The target is a glutaredoxin from Gammaproteobacteria.

Its sequence: MFDSWFNSPKTSVTEVTRTPEEQARVDAATATLALYQYDSCMFCARVRRAIAALKLDIEIRDVMMNRDHYRDLMTFGGSTTVPCLRIGKDDDPARSEWMYESADIVAYLERRFGAGATG

The starting nanobody, numbered sequentially along its chain: QVKLEESGGGSVQTGGSLRLTCAASGRTSRIYAMGWFRQAPGKEREFVSGIEWFVGITGYADSVKGRFTISRDNAKNTVDLQMNSLKPEDTAIYYCAARSHLRIETRAEDYAYWGQGTQVTVSS

Structure prediction before any mutation:
Amino acid sequence: MFDSWFNSPKTSVTEVTRTPEEQARVDAATATLALYQYDSCMFCARVRRAIAALKLDIEIRDVMMNRDHYRDLMTFGGSTTVPCLRIGKDDDPARSEWMYESADIVAYLERRFGAGATG
Amino acid sequence: QVKLEESGGGSVQTGGSLRLTCAASGRTSRIYAMGWFRQAPGKEREFVSGIEWFVGITGYADSVKGRFTISRDNAKNTVDLQMNSLKPEDTAIYYCAARSHLRIETRAEDYAYWGQGTQVTVSS
Repeated sequence: MFDSWFNSPKTSVTEVTRTPEEQARVDAATATLALYQYDSCMFCARVRRAIAALKLDIEIRDVMMNRDHYRDLMTFGGSTTVPCLRIGKDDDPARSEWMYESADIVAYLERRFGAGATG
Repeated sequence: QVKLEESGGGSVQTGGSLRLTCAASGRTSRIYAMGWFRQAPGKEREFVSGIEWFVGITGYADSVKGRFTISRDNAKNTVDLQMNSLKPEDTAIYYCAARSHLRIETRAEDYAYWGQGTQVTVSS
């Protein structure tokens, strides 16, 4: 007899288990992150899979159907290339960091929130 | 800018079935997870079920597992809740909710968009 196993798709990132207190700290840290992407983008899907495997609560901002998100990416990020992770201290796009390249974004998320990280 | 409309509510006897539908319109590109909440008179709004947009990962409250099934149609921007083996304690106003995050959440405050609700009444 098996406890509830949720069959999530395998990813290249390490899956994590956290106490509720640890998860609350992680969720507070991700509250100012946002992923700029579009749904059919293969490199964006790589980042989305990492977000799921790391159990992160990150806002998704579609740039194909939302002109405000596209404009902010170009204006504040400096490039319309996706995926792009906005890393903000207080949700101000002018003072945010904008991280491009799916491999770099995945490495950042894994380092900050992966197994053994403090969040 | 995101509009959610519930339908399919009504009255049914214990053991019966109902199917709720939530139709999303407006800026639906802002929706990446959807869920159903319910509120009985004198009680707090509680999570019933949720579904993630891309892979379709689902979640259920323990009280409805095995009886309720959530499904989605991304082309129509709808989410359905098939409710089987209904009990009087399932009587509530059912609300559709949505958020711009991938992960399903069970707290109502994590959802940004809400429908007006549809009444489900299960009589003995």

All structures and binding effects here are computed rather than measured, and they may be mistaken.

We begin with Y32F+H101S. The nanobody's Y32, in CDR1, hydrogen-bonds to the target's Q37 and D39 and rests against I60. Its H101, in CDR3, hydrogen-bonds to the target's D57 and lies along D57, I58 and E59. The mutant ranks far worse than the start, and no reliable complex emerges. Phenylalanine lacks the hydrogen-bonding hydroxyl and serine covers much less surface, so either could be responsible.

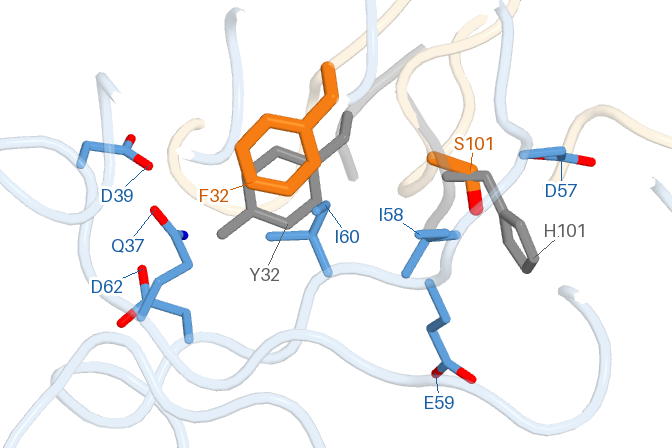
Y32F+H101S near the target's Q37, D39 and D57 to I60, with old side chains gray, new ones orange and target residues blue. Throughout, dashed lines are the polar contacts of just the one model drawn; a bond that most other predictions lack is treated as absent in the text.

Next comes R30L+L102I. In CDR1, R30 touches the target's N66, forms a salt bridge with D68 and hydrogen-bonds to H69. In CDR3, L102 sits against the target's R48 and I60. The predicted effect is strongly negative, with the binding mode left uncertain. One mutation removes a charge and the other moves a branch closer to the backbone, and we cannot separate their effects.

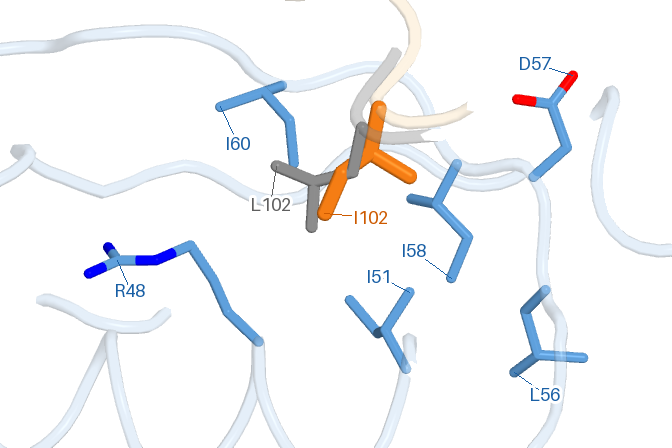
L102I beside the target's R48, I51 and I60.

L102T changes only that leucine, between the target's helical R48 and the strand residue I60. Predicted affinity is much lower, and again the nanobody cannot be placed with confidence. Threonine is shorter, more polar and, like isoleucine, branched near the backbone, which suggests that this spot needs leucine's shape and hydrophobic reach.

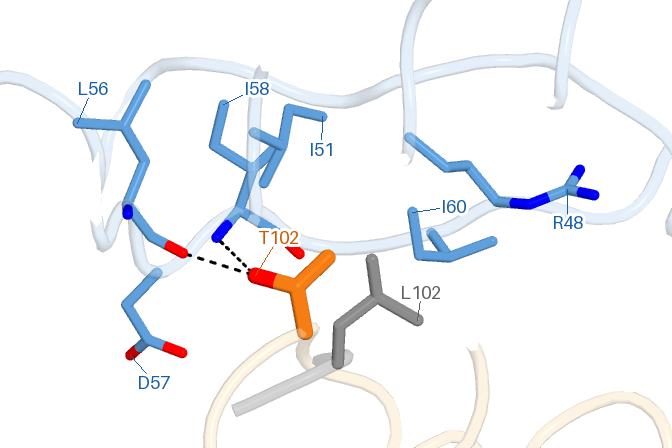
L102T with the target's R48, I51 and I60.

Over in CDR2, F54R replaces a ring that lies against the target's D39 and R48. This mutant ranks far worse and yields no dependable structure. Arginine might pair with D39, but it would also bring positive charge next to R48. A neutral ring probably suits this mixed surface better.

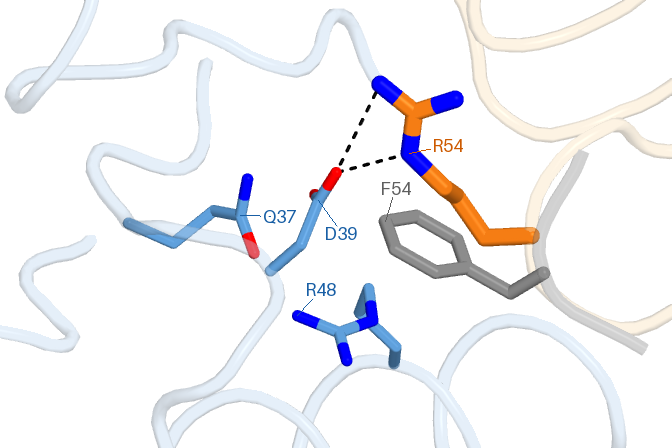
F54R near the target's Q37, D39 and R48.

D110K reverses the charge of a CDR3 residue that makes no consistent contact with the target. It ranks better and becomes the running best. The lysine has no consistent partner either, so contacts do not explain the gain. One possibility is a longer-range attraction, since CDR3 faces acidic target residues such as D27 and D57.

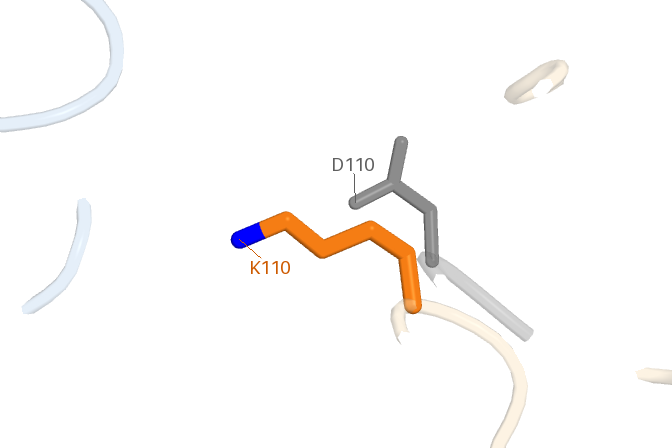
D110K, with no target residue close enough to be drawn.

On that background we try F54D+L102W, changing the ring beside the target's D39 and R48 and the leucine beside R48 and I60. The predicted effect is large and negative, and no trustworthy arrangement is found. Aspartate could repel D39, and tryptophan could overfill the leucine's space.

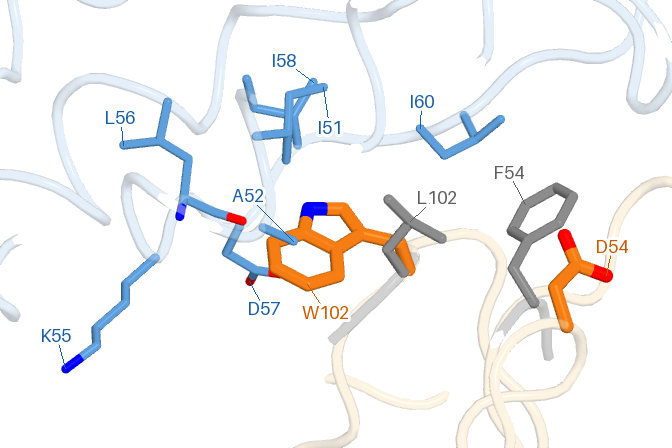
F54D+L102W laid onto the earlier design's pose, near the target's I51, A52 and I60.

Now consider R103F+E105R, both in CDR3. R103 forms salt bridges with the target's D27 and D57 and hydrogen-bonds to the backbone of K55, while E105 sits close to the like-charged D57. Predicted affinity is higher, and both mutations join the running best.

The nanobody shifts on the target. F103 nestles among the target's W5, I51, A52, K55 and D57, and R105 touches W5 and pairs with D3, D27 and D57. The nanobody's K110 now reaches the target's D27 and its I104 meets F6, although H101 loses its hydrogen bond to D57. The mutations plausibly cooperate: 105 takes over the acidic partners, freeing 103 to cover a hydrophobic patch. Neither is tested alone.

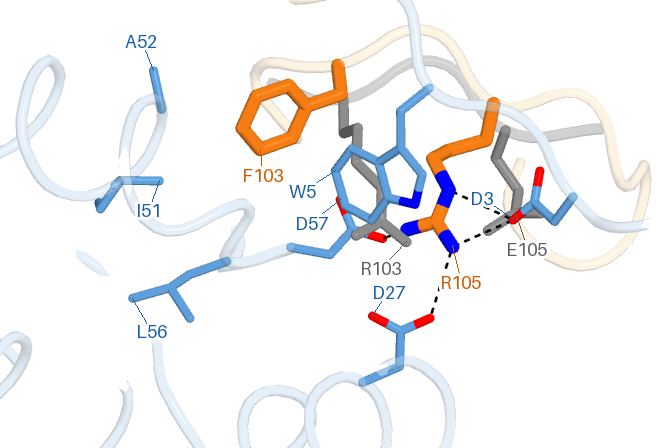
R103F+E105R among the target's D3, W5, D27, I51, A52 and D57.

K110W replaces the lysine that now forms a salt bridge with the target's D27. It ranks far worse than the running best. Tryptophan touches D27 and hydrogen-bonds to the target's D3, but it carries no charge. With lysine outranking both aspartate and tryptophan, positive charge seems to be what counts here.

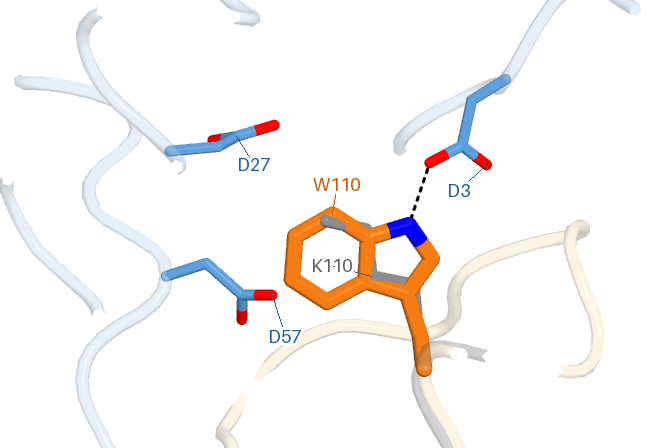
K110W near the target's D3, D27 and D57.

F54W+F103W enlarges the ring against the target's D39 and R48, along with the one in the patch around W5, I51 and A52. Predicted affinity drops sharply. W54 has no lasting contact, and W103 keeps the target's W5 and A52 and gains a backbone hydrogen bond to L56, but loses I51, K55 and D57. The nanobody's S29, R30 and W53 also lose polar contacts. The larger rings may fit poorly, though we cannot apportion the damage.

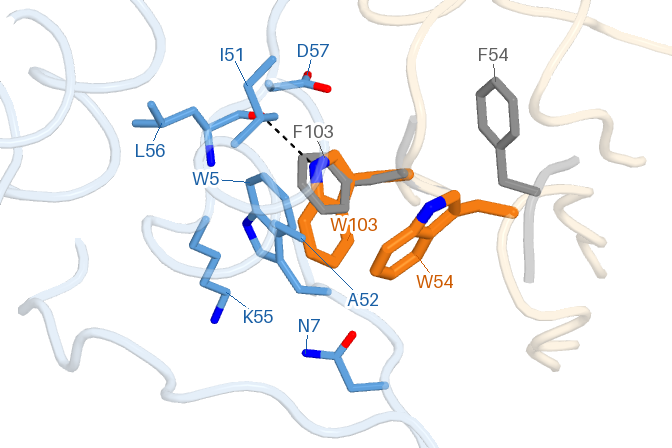
F54W+F103W with the target's W5, I51, A52 and L56.

In S100R+F103Y, the CDR3 serine touches the target's E59 and makes a backbone-to-backbone hydrogen bond with I60, while F103 occupies its hydrophobic patch. The mutant ranks much worse. R100 keeps the backbone bond and adds a salt bridge with E59. Y103 hydrogen-bonds to the backbone of the target's A52 but, like tryptophan, gives up I51, K55 and D57. That shared loss suggests phenylalanine fits best, although both comparisons include another mutation.

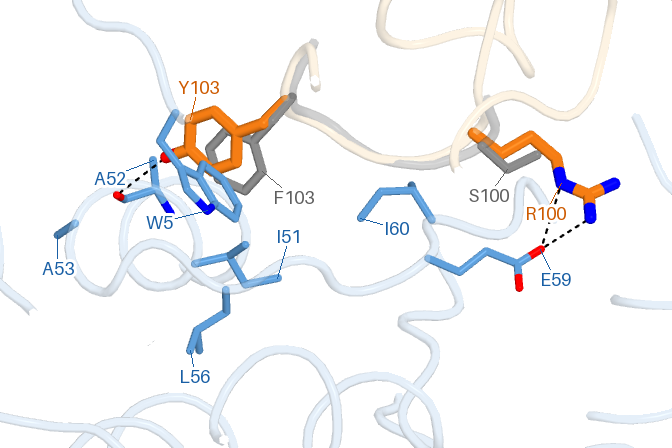
S100R+F103Y near the target's W5, I51, A52, E59 and I60.

Back in CDR1, S29W replaces a serine that touches the target's M65 and hydrogen-bonds to N66. The predicted effect is neutral, so we keep the serine. Tryptophan only grazes M65, and the nanobody's R30 and W53 lose their bonds to the target's D68 and D39. Apparently these contacts can go at little cost, so their loss is a weak explanation for the preceding results.

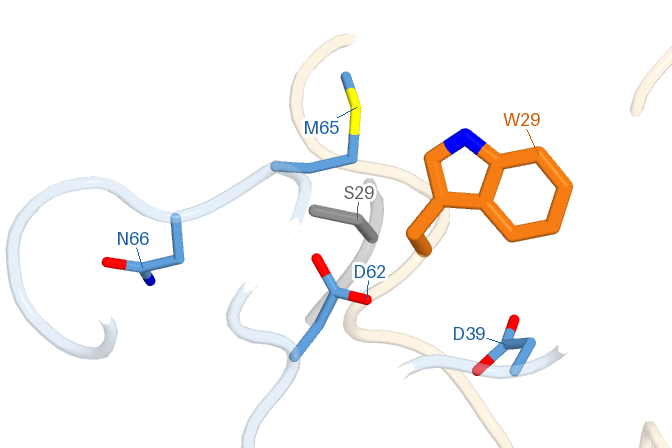
S29W beside the target's D62, M65 and N66.

Y32K alters the tyrosine that hydrogen-bonds to the target's Q37 and D39 and leans on I60. Predicted affinity is lower. Lysine stays against I60 and forms a salt bridge with D39, but the bond to Q37 disappears. Taken with the mutant containing Y32F, this suggests that the site favors a ring and a hydroxyl together.

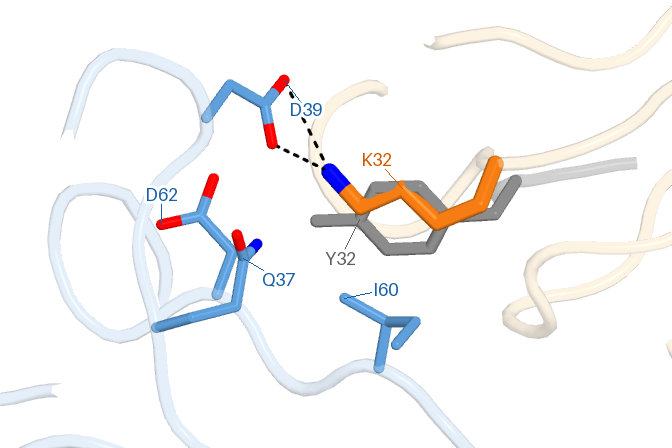
Y32K with the target's Q37, D39 and I60.

R30S shortens the arginine that hydrogen-bonds to the target's N66 and H69 and pairs with D68. The predicted effect is positive, making this the running best. Serine merely brushes N66, which the nanobody's R27 now lies against, and the contacts offer no clear reason for the gain. The arginine is evidently dispensable here, which turns some suspicion toward L102I in the earlier R30L+L102I mutant.

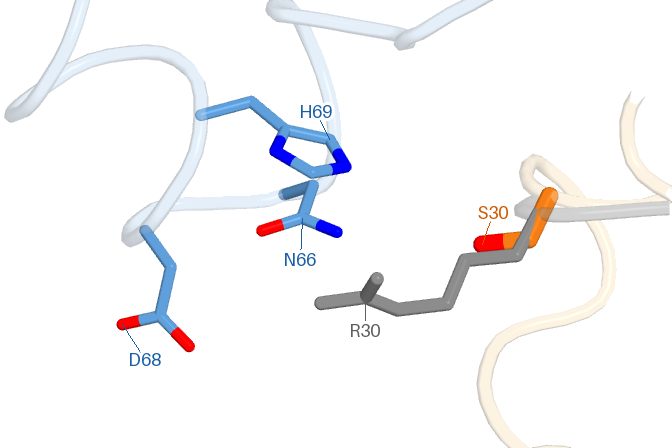
R30S near the target's N66, D68 and H69.

With R107H we move to a CDR3 residue that rests on the target's F2 and D3 and hydrogen-bonds to D3 through its backbone. Predicted affinity is essentially unchanged, and arginine stays. Histidine makes only a glancing contact with the target's M1, and the nanobody's R105 and T106 lose bonds to D3. The very tip of the target's N-terminus therefore seems to contribute little.

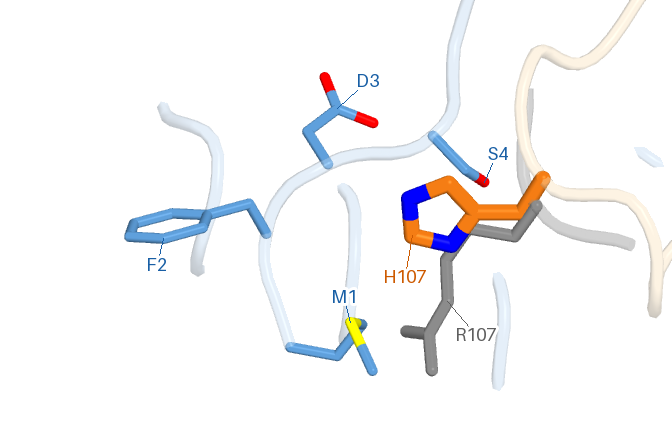
R107H alongside the target's M1, F2, D3 and S4.

G59D+S100G combines a change in CDR2, where glycine just skims the target's F6, with one at the serine whose backbone bonds to the target's I60. It ranks far worse. The nanobody shifts, and although G100 retains the backbone bond, the new aspartate finds no stable partner. The nanobody's framework F47 leaves the target's F6, and its I57 leaves N7 and S8. A side chain at 59 may displace this segment, or glycine may loosen CDR3.

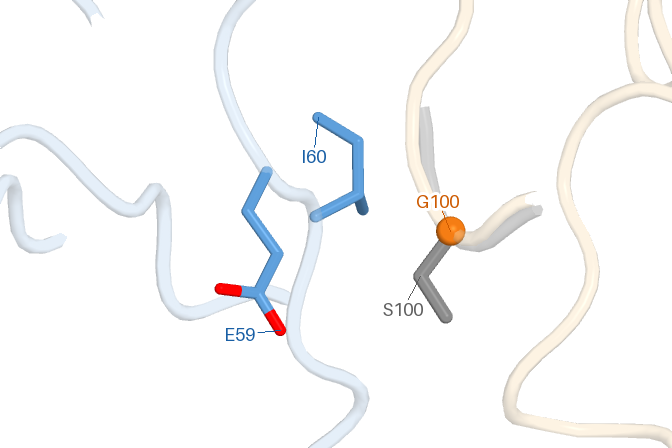
S100G beside the target's E59 and I60.

G59W+R105M changes the same glycine near the target's F6, together with the arginine that touches W5 and pairs with D3, D27 and D57. Predicted affinity is far lower, with no credible binding mode. Methionine cannot form those salt bridges, and tryptophan may crowd F6, so both mutations are suspects.

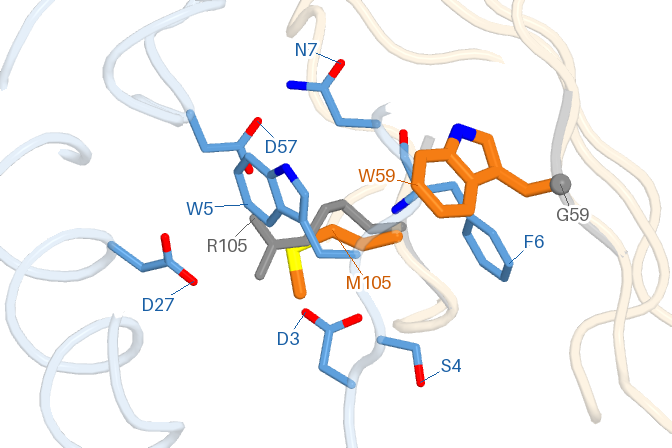
G59W+R105M laid onto the earlier design's pose, near the target's D3, W5, F6, D27 and D57.

G59R changes the glycine beside the target's F6 on its own. The predicted effect is negative. Arginine gains no regular contact, while the nanobody's F47 and I104 both lose F6 and its I57 loses the target's S8. Acidic, aromatic and basic replacements all appear in lower-ranked mutants, so glycine probably helps by leaving room for F6.

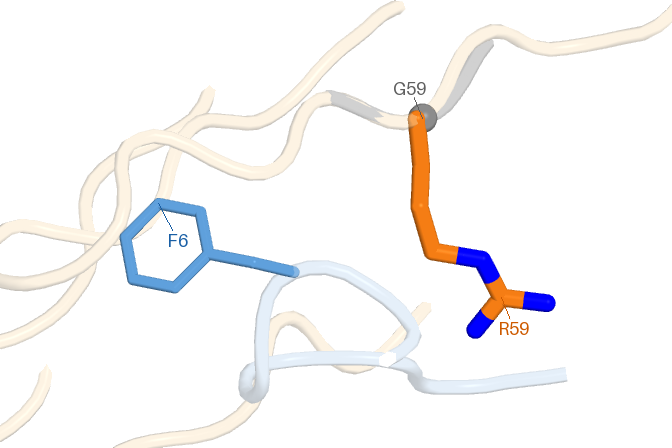
G59R next to the target's F6.

R99Q replaces a CDR3 arginine that forms a salt bridge with the target's D57. The mutant ranks far worse, and its position on the target is unresolved. Glutamine can hydrogen-bond but is shorter and neutral, so this charge pair likely helps anchor the loop.

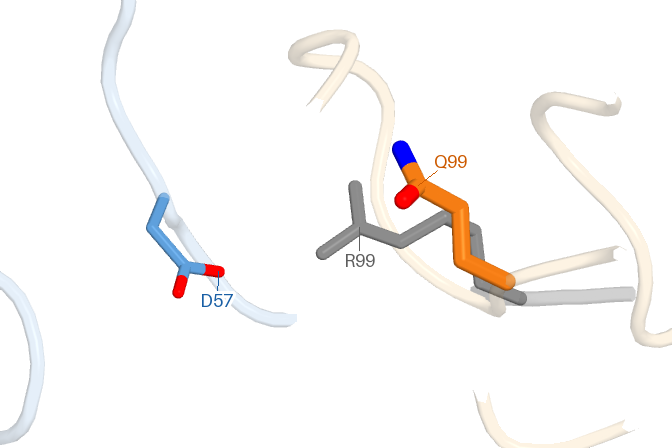
R99Q with the target's D57.

The overall best carries R30S+R103F+E105R+D110K. It ranks far better than the start, and its interface is predicted with confidence.

Its sequence: QVKLEESGGGSVQTGGSLRLTCAASGRTSSIYAMGWFRQAPGKEREFVSGIEWFVGITGYADSVKGRFTISRDNAKNTVDLQMNSLKPEDTAIYYCAARSHLFIRTRAEKYAYWGQGTQVTVSS

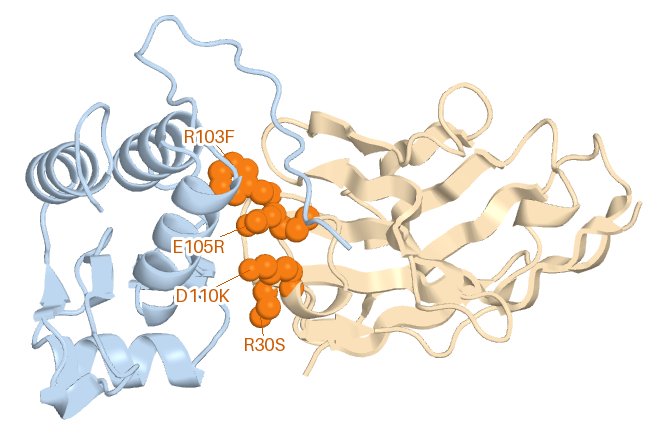
The final complex, with the target pale blue, the nanobody pale orange and the side chains that differ from the start as orange spheres.

So what does this target want? The predictions favor positive charge facing its D27 and D57, supplied by the nanobody's R99 and R105, with lysine at 110 helping even without a consistent contact. They favor leucine at 102 against the target's R48, I51 and I60, and phenylalanine at 103 in the patch around W5, I51 and A52, though 103 only ever changes alongside another position. Between these charged and hydrophobic positions, S100 and H101 follow the target's chain from D57 to I60, with a backbone hydrogen bond to I60.

In the other loops, the predictions favor tyrosine at 32 for the target's Q37 and D39, phenylalanine at 54 across D39 and R48, and glycine at 59 to make space for F6. Serine is preferred to arginine at 30, while 29 and 107 tolerate the changes tried. They argue against removing positive charge near the acidic cluster, reshaping L102, enlarging the rings at 54 and 103, or adding a side chain at 59. They also caution against trading a well-fitted ring for a charge, even when a new salt bridge forms.